A nanobody against an archaeal MqsA family antitoxin

The target is an archaeal antitoxin of the MqsA family, from a type II toxin-antitoxin system.

Target sequence: MIPDICNCGRGRLHRGKTEYLTRVDDGVLVIKNVPALICDICDEAYLTPESSREIDKIVKDFREGRLLAKPIAAGEVELKMKEVA

Starting nanobody: QVQLQESGGGLVQAGGSLRLSCAASGSLSNTLRDGWYRQAPGKEREFVAAIYSDGSTTYRDSVKGRFTISRDNAKNTVYLQMNSLKPEDTAVYYCAAIYRRGNFLVLYWGQGTQVTVSS

Here is the predicted structure of the unmutated complex.
């Protein structure tokens, strides 16, 4: 049985799904339906060791051009703070 | 990938001591929290002790003053020193570690080591 107490000290962890988003070189990769343990109080998601290993494989395949991924729209902008008049 | 392996469990008389070890195949300097949990037959798994990256510790109330968690980053090992053992401490003890992966956390745990305290 896996640990079922969250780092927050108050919640219990339950099996669920999450998304993993990361930059890969000059692109962005979103991996959906990743098995995770999710706290019922703070919603923190913890990747399992198995999920972490599968993510490594997917990221490697994406970086090396072997992954057929669905294109998504992405944008990048720099925040510029303005002084109050 | 990280693997955790517990050792040091066994049979001990009440009032005795045991030291549990949890050897990690990855660096413990990268963990946010290392901890020990236990589960007795027919009971829910419960928190025992944790050590955080800044060295601070927390303990279950029933073990405070009797158990001490520590970490040796050079040996990639977390320890649980258990003194003044009582029959109610009988359980399988599991270690767990929380590692960072980018903006996410990864939870690793061991297979457990049996501790049996006879009266």
């Amino acid at each position: 049985m896996i640990p079922d107490i969250c780092n927050c000290g108050r919640g219990r962890l339950h099996r669920g799904k999450t998304e993993y988003l990361t930059r890969v070189d000059d692109g962005v990769l979103v991996i959906k339906n990743v098995p995770a343990l999710i706290c019922d109080i703070c919603d923190e998601a913890y990747l399992t060791p198995e999920s972490s290993r599968e993510i490594d494989k997917i990221v490697k395949d994406f970086r090396e051009g072997r992954l057929l991924a669905k294109p998504i729209a992405a944008g990048e902008v720099e925040l510029k703070m303005k002084e109050v008049a | 990938q990280v693997q955790l392996q517990e050792s040091g469990g066994g049979l001990v008389q009440a009032g005795g001591s045991l030291r549990l070890s949890c050897a990690a195949s990855g660096s413990l300097s990268n963990t946010l929290r290392d901890g020990w949990y236990r589960q007795a037959p027919g009971k829910e798994r419960e928190f025992v002790a944790a050590i955080y990256s800044d060295g601070s510790t927390t303990y279950r109330d029933s073990v405070k003053g009797r158990f001490t968690i520590s970490r040796d980053n050079a040996k990639n090992t977390v320890y649980l020193q258990m003194n003044s053992l009582k029959p109610e401490d009988t359980a399988v003890y599991y270690c767990a570690a929380i590692y960072r992966r980018g903006n996410f956390l990864v939870l690793y745990w061991g297979q457990g080591t049996q501790v049996t305290v006879s009266s």

Every structure and outcome here is a computational prediction, and none comes from an experiment. Residues are numbered sequentially along each chain, without an antibody scheme, and all mutations are in the binder.

The starting design lays its CDR3 loop along a target strand, with binder L105 and L107 hydrogen-bonding backbone to backbone with target L47. Binder F104 rests against target E19, Y20 and L47, while binder R101 forms a salt bridge with D56 in a target helix. In CDR1, R33 touches target N7, and framework residues Y37, R45 and W109 meet the target's N-terminal loop. Each candidate is built on and compared with the reference, the best design so far.

Candidate 1. I98→V + G102→D alters two CDR3 residues: I98 lies against target N7 and Y46, and G102 has no lasting contact. Computed binding goes down, and the model cannot place the binder reliably. Lost hydrophobic bulk, added charge or reduced loop flexibility could each be responsible.

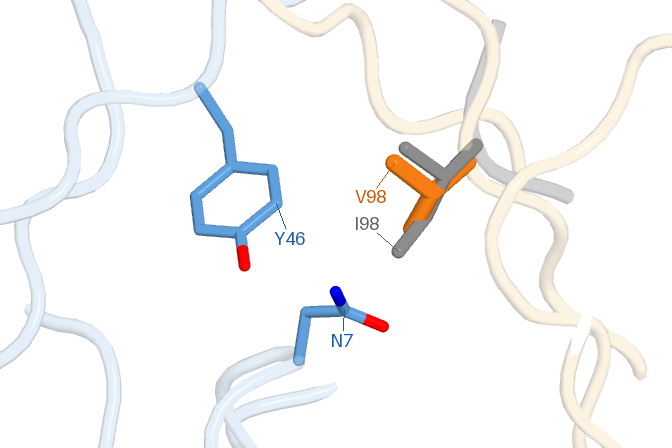
I98→V near target N7 and Y46, with the old side chain gray, the new one orange and target residues blue. Dashes in these pictures mark polar contacts in a single prediction; the description keeps to bonds found in a majority of the models.

Candidate 2. R33→D + F104→W reverses the charge beside target N7 and enlarges the ring that meets target E19, Y20 and L47. Computed binding falls sharply. With no dependable pose, neither mutation can be singled out, though an aspartate may be unwelcome near the loop bearing target D4.

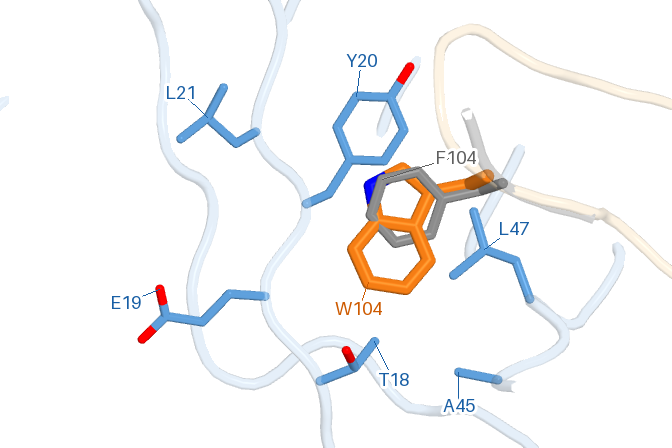
F104→W among target E19, Y20, L21 and L47.

Candidate 3. T58→K + F104→L changes a CDR2 residue with no stable contact and removes the ring beside target E19, Y20 and L47. Computed binding goes up, and both mutations enter the reference. K58 only grazes target G9, while L104 meets target T18, Y20 and L47. Binder N103 gains hydrogen bonds to the backbone of target E19 and L21, although binder Y108 and W109 leave target P49. The loop may settle better here, but the credit belongs to the pair.

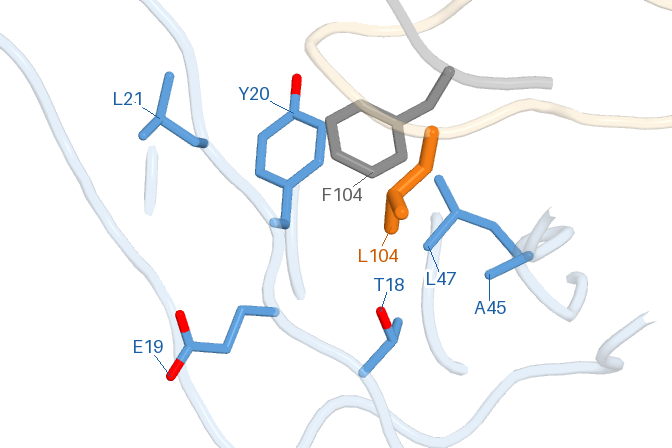
F104→L with target T18, E19, Y20 and L47.

Candidate 4. L105→P replaces a CDR3 leucine that touches target E44 and Y46 and makes backbone hydrogen bonds with target A45 and L47. Computed binding rises, so the proline is carried forward. P105 keeps the Y46 contact and the L47 bond but, lacking an amide hydrogen, gives up the A45 bond. Binder N103 also loses its hydrogen bonds, while binder R33, V106 and Y108 gain contacts with target I5, S52 and P49, respectively. Better seating of the surrounding residues may outweigh the lost bonds.

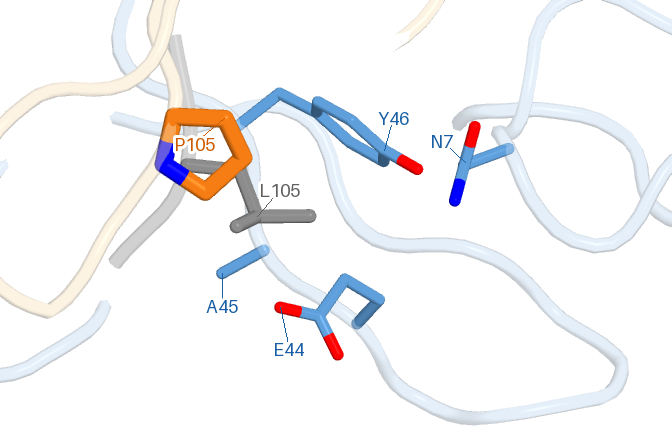
L105→P beside target E44, A45 and Y46.

Candidate 5. The mutations are R33→K + G102→Y. In the reference, R33 hydrogen-bonds to the backbone of target D4, I5 and C6, forms a salt bridge with D4 and leans on I5; G102 just brushes target Y20. The pair lowers computed binding. K33 keeps the hydrogen bonds without the salt bridge or packing, Y102 lies against target Y20, and binder R101 leaves target I55. Lysine may be an incomplete substitute for arginine's broad guanidinium group, though the tyrosine could also contribute.

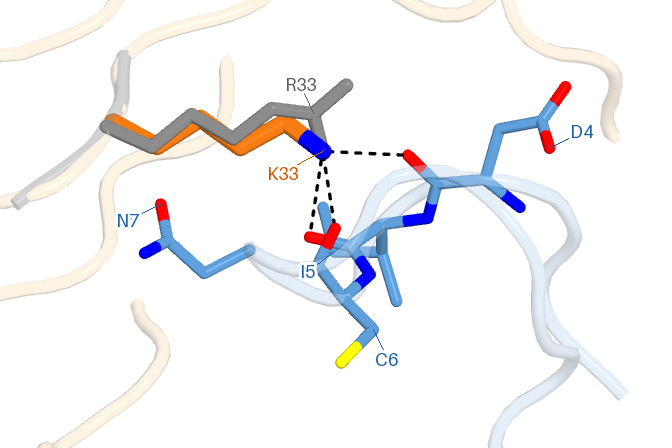
R33→K at target D4, I5, C6 and N7.

Candidate 6. R33→I puts a hydrocarbon side chain in place of the arginine bonded to target D4, I5 and C6. Computed binding drops steeply. I33 still touches target I5, but the hydrogen bonds and salt bridge vanish, and binder L107 and W109 lose hold of I5. New packing elsewhere does not compensate, suggesting that this stretch of backbone needs hydrogen-bond donors.

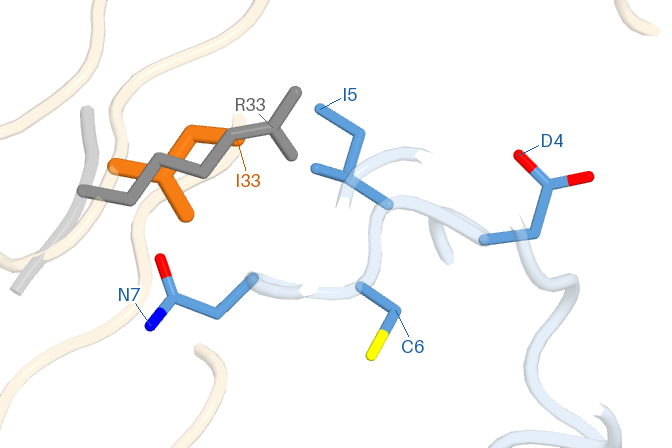
R33→I beside target D4, I5, C6 and N7.

Candidate 7. R101→K + L104→Y changes two CDR3 residues: R101 touches target I55 and pairs with D56, and L104 lies on target Y20 and L47. Computed binding goes up, making this the reference. K101 retains both contacts, adds packing with target Y20 and S52, and hydrogen-bonds to S52. Y104 keeps the leucine's partners and adds a hydrogen bond to the backbone of target L21. Both combine nonpolar contact with a new polar bond, so either could account for the gain.

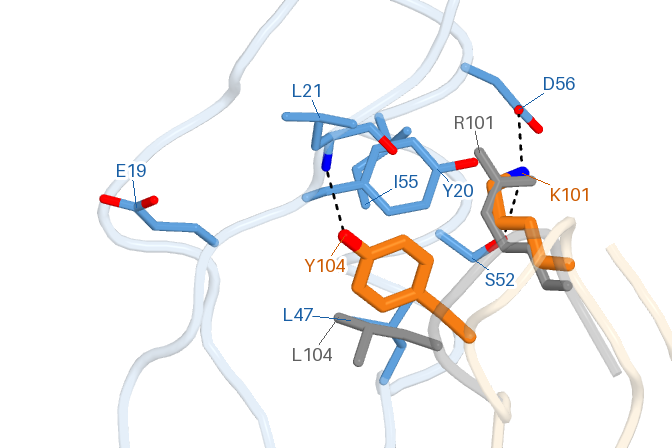
R101→K + L104→Y with target Y20, L21, L47, S52, I55 and D56.

Candidate 8. Y104→T + P105→A removes the tyrosine that meets target Y20, L21 and L47 and the proline ring beside target E44 and Y46. Computed binding is about level, and the reference stands. T104 still touches target Y20 and L47 and bonds to the backbone of A45 instead of L21. A105 preserves the Y46 contact and L47 backbone bond. Neither ring seems essential when these interactions are supplied.

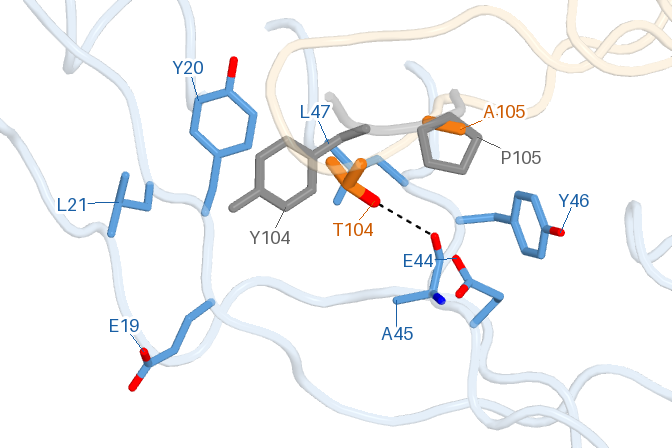
Y104→T + P105→A near target Y20, L21, A45, Y46 and L47.

Candidate 9. R33→S shortens the side chain that, in the current reference, bonds to the backbone of target I5 and C6. The result is a large fall in computed binding. S33 bonds only to I5, which gains a contact with binder I98 but loses binder W109. Serine is probably too short to span the loop as arginine does.

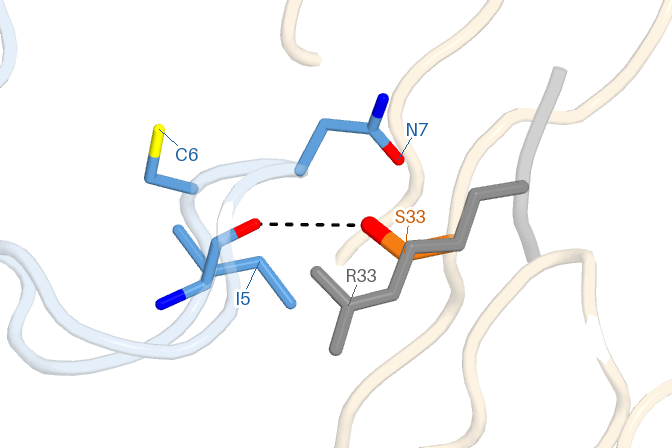
R33→S at target I5, C6 and N7.

Candidate 10. Y104→W + L107→D enlarges the ring at target Y20, L21 and L47 and replaces a CDR3 leucine that touches target I5 and pairs with the L47 backbone. Computed binding goes far down, and no reliable complex emerges. Burying a carboxylate among nonpolar residues is a plausible cost, but the tryptophan's share is unknown.

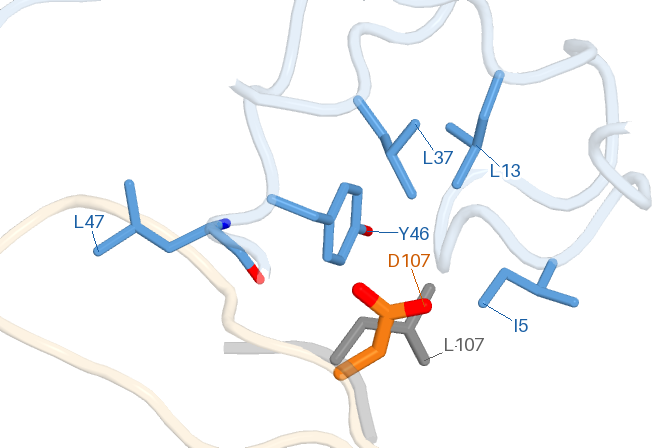
L107→D, laid onto the earlier design's pose, with target I5, L13, L37, Y46 and L47.

Candidate 11. P105→D introduces an acid where proline meets target E44 and Y46. Computed binding declines sharply. D105 keeps the Y46 contact and the backbone bond to target L47, but sits close to the negative charge of E44. Binder K101 loses packing with target Y20 and I55, and binder Y104 loses its bond to target L21. Repulsion probably unsettles the loop beyond the mutated site.

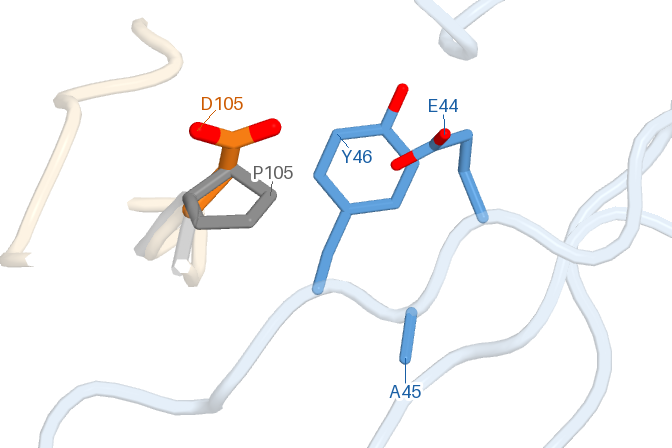
P105→D beside target E44, A45 and Y46.

Candidate 12. Y104→I substitutes a branched aliphatic residue for the tyrosine that rests on target Y20 and L47 and bonds to L21. This lowers computed binding. I104 contacts target T18, A45, Y46 and L47, leaving Y20, and binder N103 takes over bonding to target L21. The rearranged contacts appear to be a poorer fit, perhaps because Y20 is less well covered.

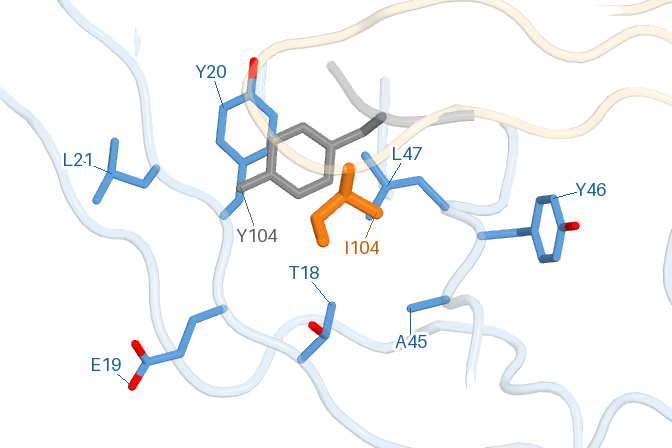
Y104→I among target T18, Y20, L21, A45, Y46 and L47.

Candidate 13. T31→S + K101→R alters a CDR1 residue with no persistent contact and restores arginine where lysine meets target Y20, S52, I55 and D56. Computed binding goes down. S31 remains uninvolved, and R101 keeps the salt bridge and hydrogen-bonds to target Y20 and S52. Binder R33 loses its bond to target C6, which may matter, but the contacts offer no clear explanation.

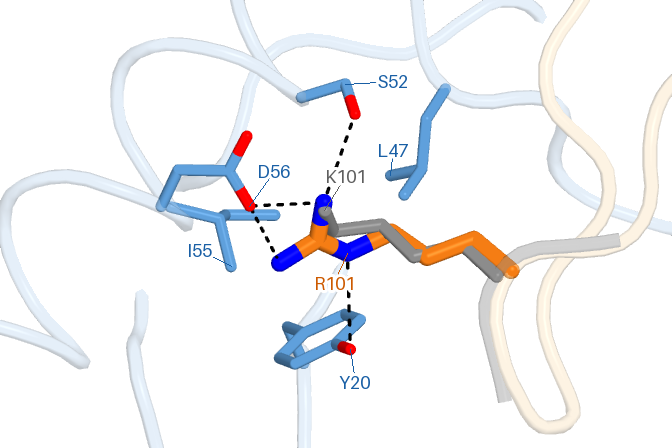
K101→R with target Y20, S52, I55 and D56.

Candidate 14. Y108→M exchanges the CDR3 ring lying on target P49 for a flexible chain. Computed binding decreases. M108 still touches P49, and binder L107 gains target Y46, but binder R33 and W109 lose target C6 and I5, respectively. A looser hold on the N-terminal loop may be the cost.

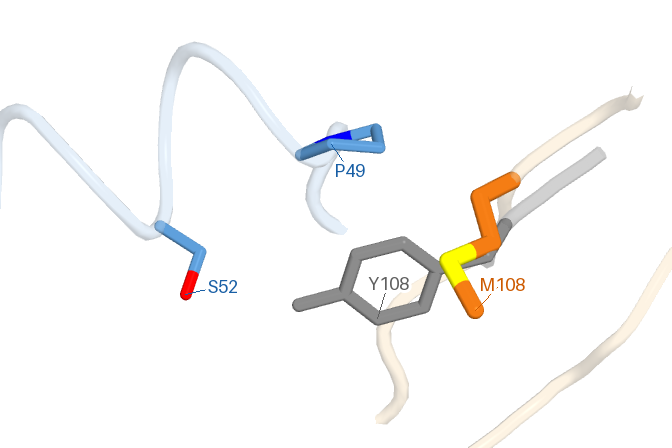
Y108→M near target P49 and S52.

Candidate 15. P105→M places a long, neutral side chain where proline touches target E44 and Y46. Computed binding hardly moves, and proline stays in the reference. M105 keeps both contacts and the backbone bond to target L47, which suggests that proline's rigidity is dispensable.

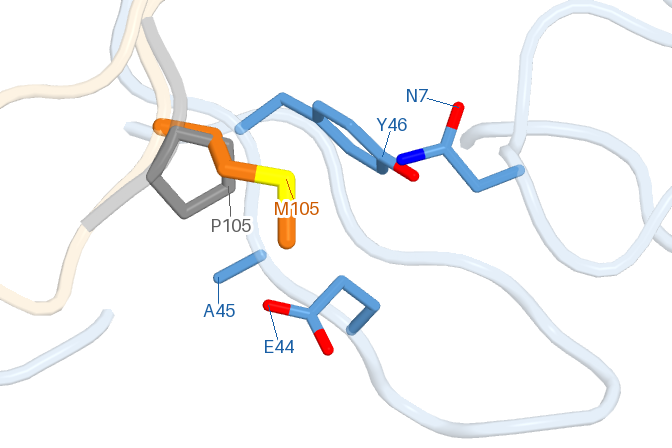
P105→M with target N7, E44, A45 and Y46.

Candidate 16. Y108→F removes only the hydroxyl from the ring on target P49. Computed binding goes down by a wide margin. F108 still lies on P49 and no other contact changes, so the contacts leave this loss unexplained.

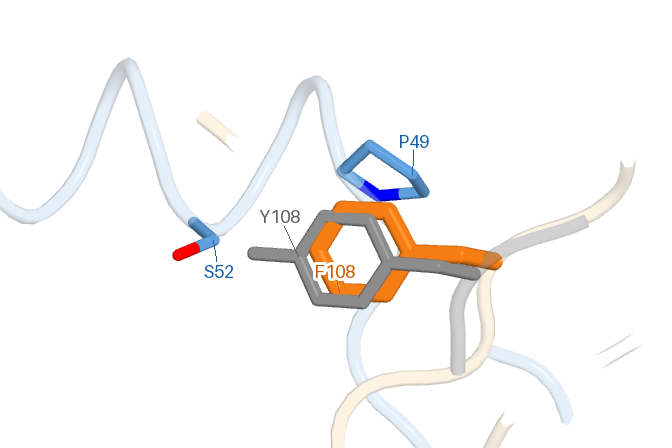
Y108→F beside target P49 and S52.

Candidate 17. V106→T swaps a methyl for a hydroxyl in the CDR3 side chain resting on target L47. A steep drop in computed binding follows. T106 has much the same shape and keeps the contact, so the likely penalty is taking a hydroxyl out of water without giving it a partner.

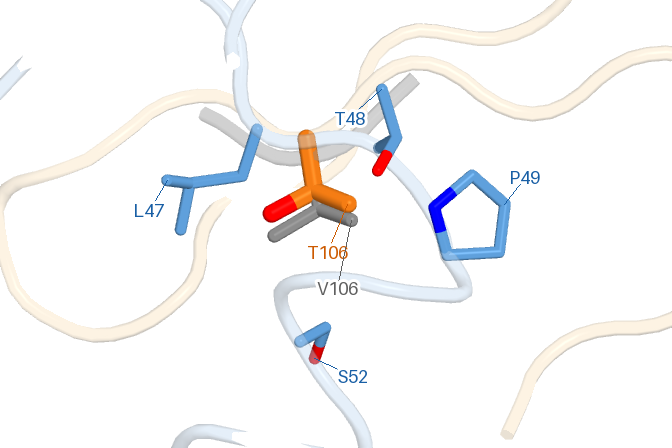
V106→T among target L47, T48, P49 and S52.

Candidate 18. R33→S + K101→I removes two positive charges, one at the backbone of target I5 and C6, the other paired with target D56 beside Y20, S52 and I55. Computed binding goes down. S33 hydrogen-bonds to target I5 and N7, while I101 merely skims target S52 and has no salt bridge. Binder Y52 gains contacts with target D4 and G9, and binder Q1 bonds to target S52. These adjustments may explain why the loss is milder than with R33→S alone.

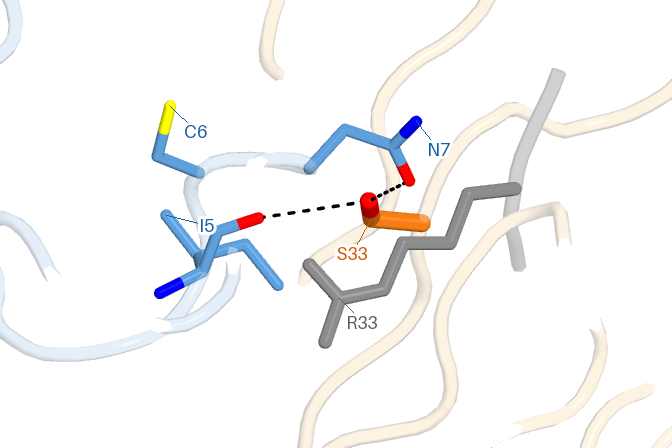
R33→S near target I5, C6 and N7.

Candidate 19. I98→M replaces the branched side chain against target Y46 with a longer, unbranched one. Computed binding falls heavily. M98 keeps that contact, but binder R33, P105 and L107 lose target C6, E44 and I5, respectively. Isoleucine's shape may help to position its neighbours.

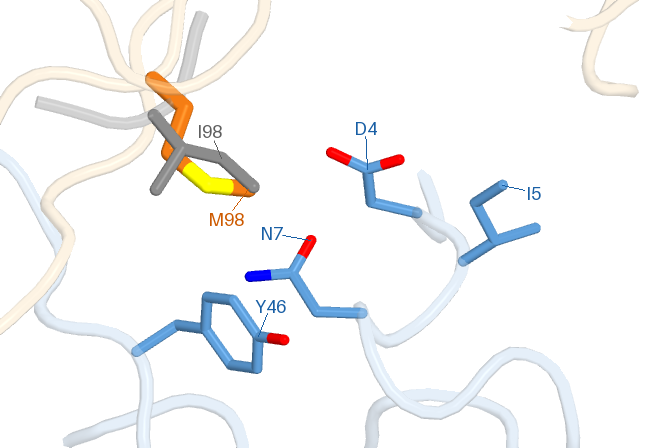
I98→M with target D4, I5, N7 and Y46.

The best design overall is candidate 7, whose computed binding is far above that of the start. It carries T58→K + R101→K + F104→Y + L105→P, and its interface is predicted with confidence.

Final nanobody: QVQLQESGGGLVQAGGSLRLSCAASGSLSNTLRDGWYRQAPGKEREFVAAIYSDGSTKYRDSVKGRFTISRDNAKNTVYLQMNSLKPEDTAVYYCAAIYRKGNYPVLYWGQGTQVTVSS

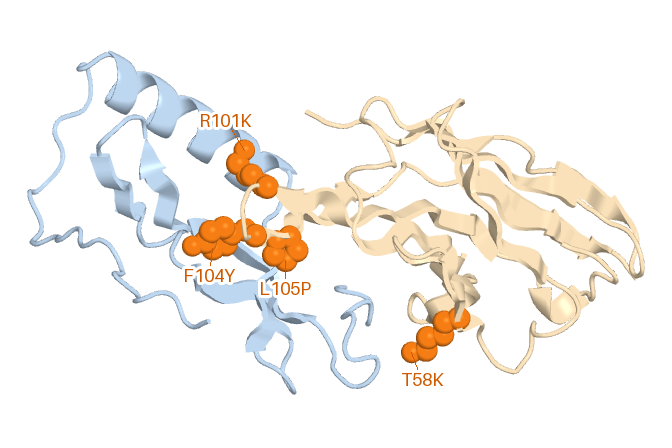
The whole final complex, with the target pale blue, the binder pale orange and the side chains that differ from the start as orange spheres.

The predictions favor a binder that pairs the backbone of positions 105 and 107 with target L47 and surrounds that pairing with well-fitted nonpolar side chains: isoleucine at 98 against target Y46, valine at 106 against L47 and leucine at 107 against I5. On one flank they favor arginine at 33, donating hydrogen bonds to the target's N-terminal loop; every candidate that replaces it fares worse. On the other they favor lysine at 101, reaching target S52 and D56, although that position is only ever changed alongside another.

Binder position 104 does best when it covers target Y20 and L47 and offers a hydroxyl to the target backbone, as tyrosine does, or threonine in company with A105. Position 105 accepts proline, methionine or, in that pairing, alanine, with leucine less favored. Position 108 prefers tyrosine over target P49, for reasons the contacts do not reveal. The changes most clearly disfavored are a short or nonpolar residue at 33, methionine at 98, an acid at 105 beside target E44, a hydroxyl at 106 and phenylalanine at 108. Tryptophan at 104 and aspartate at 107 are also suspect, though neither is tested alone.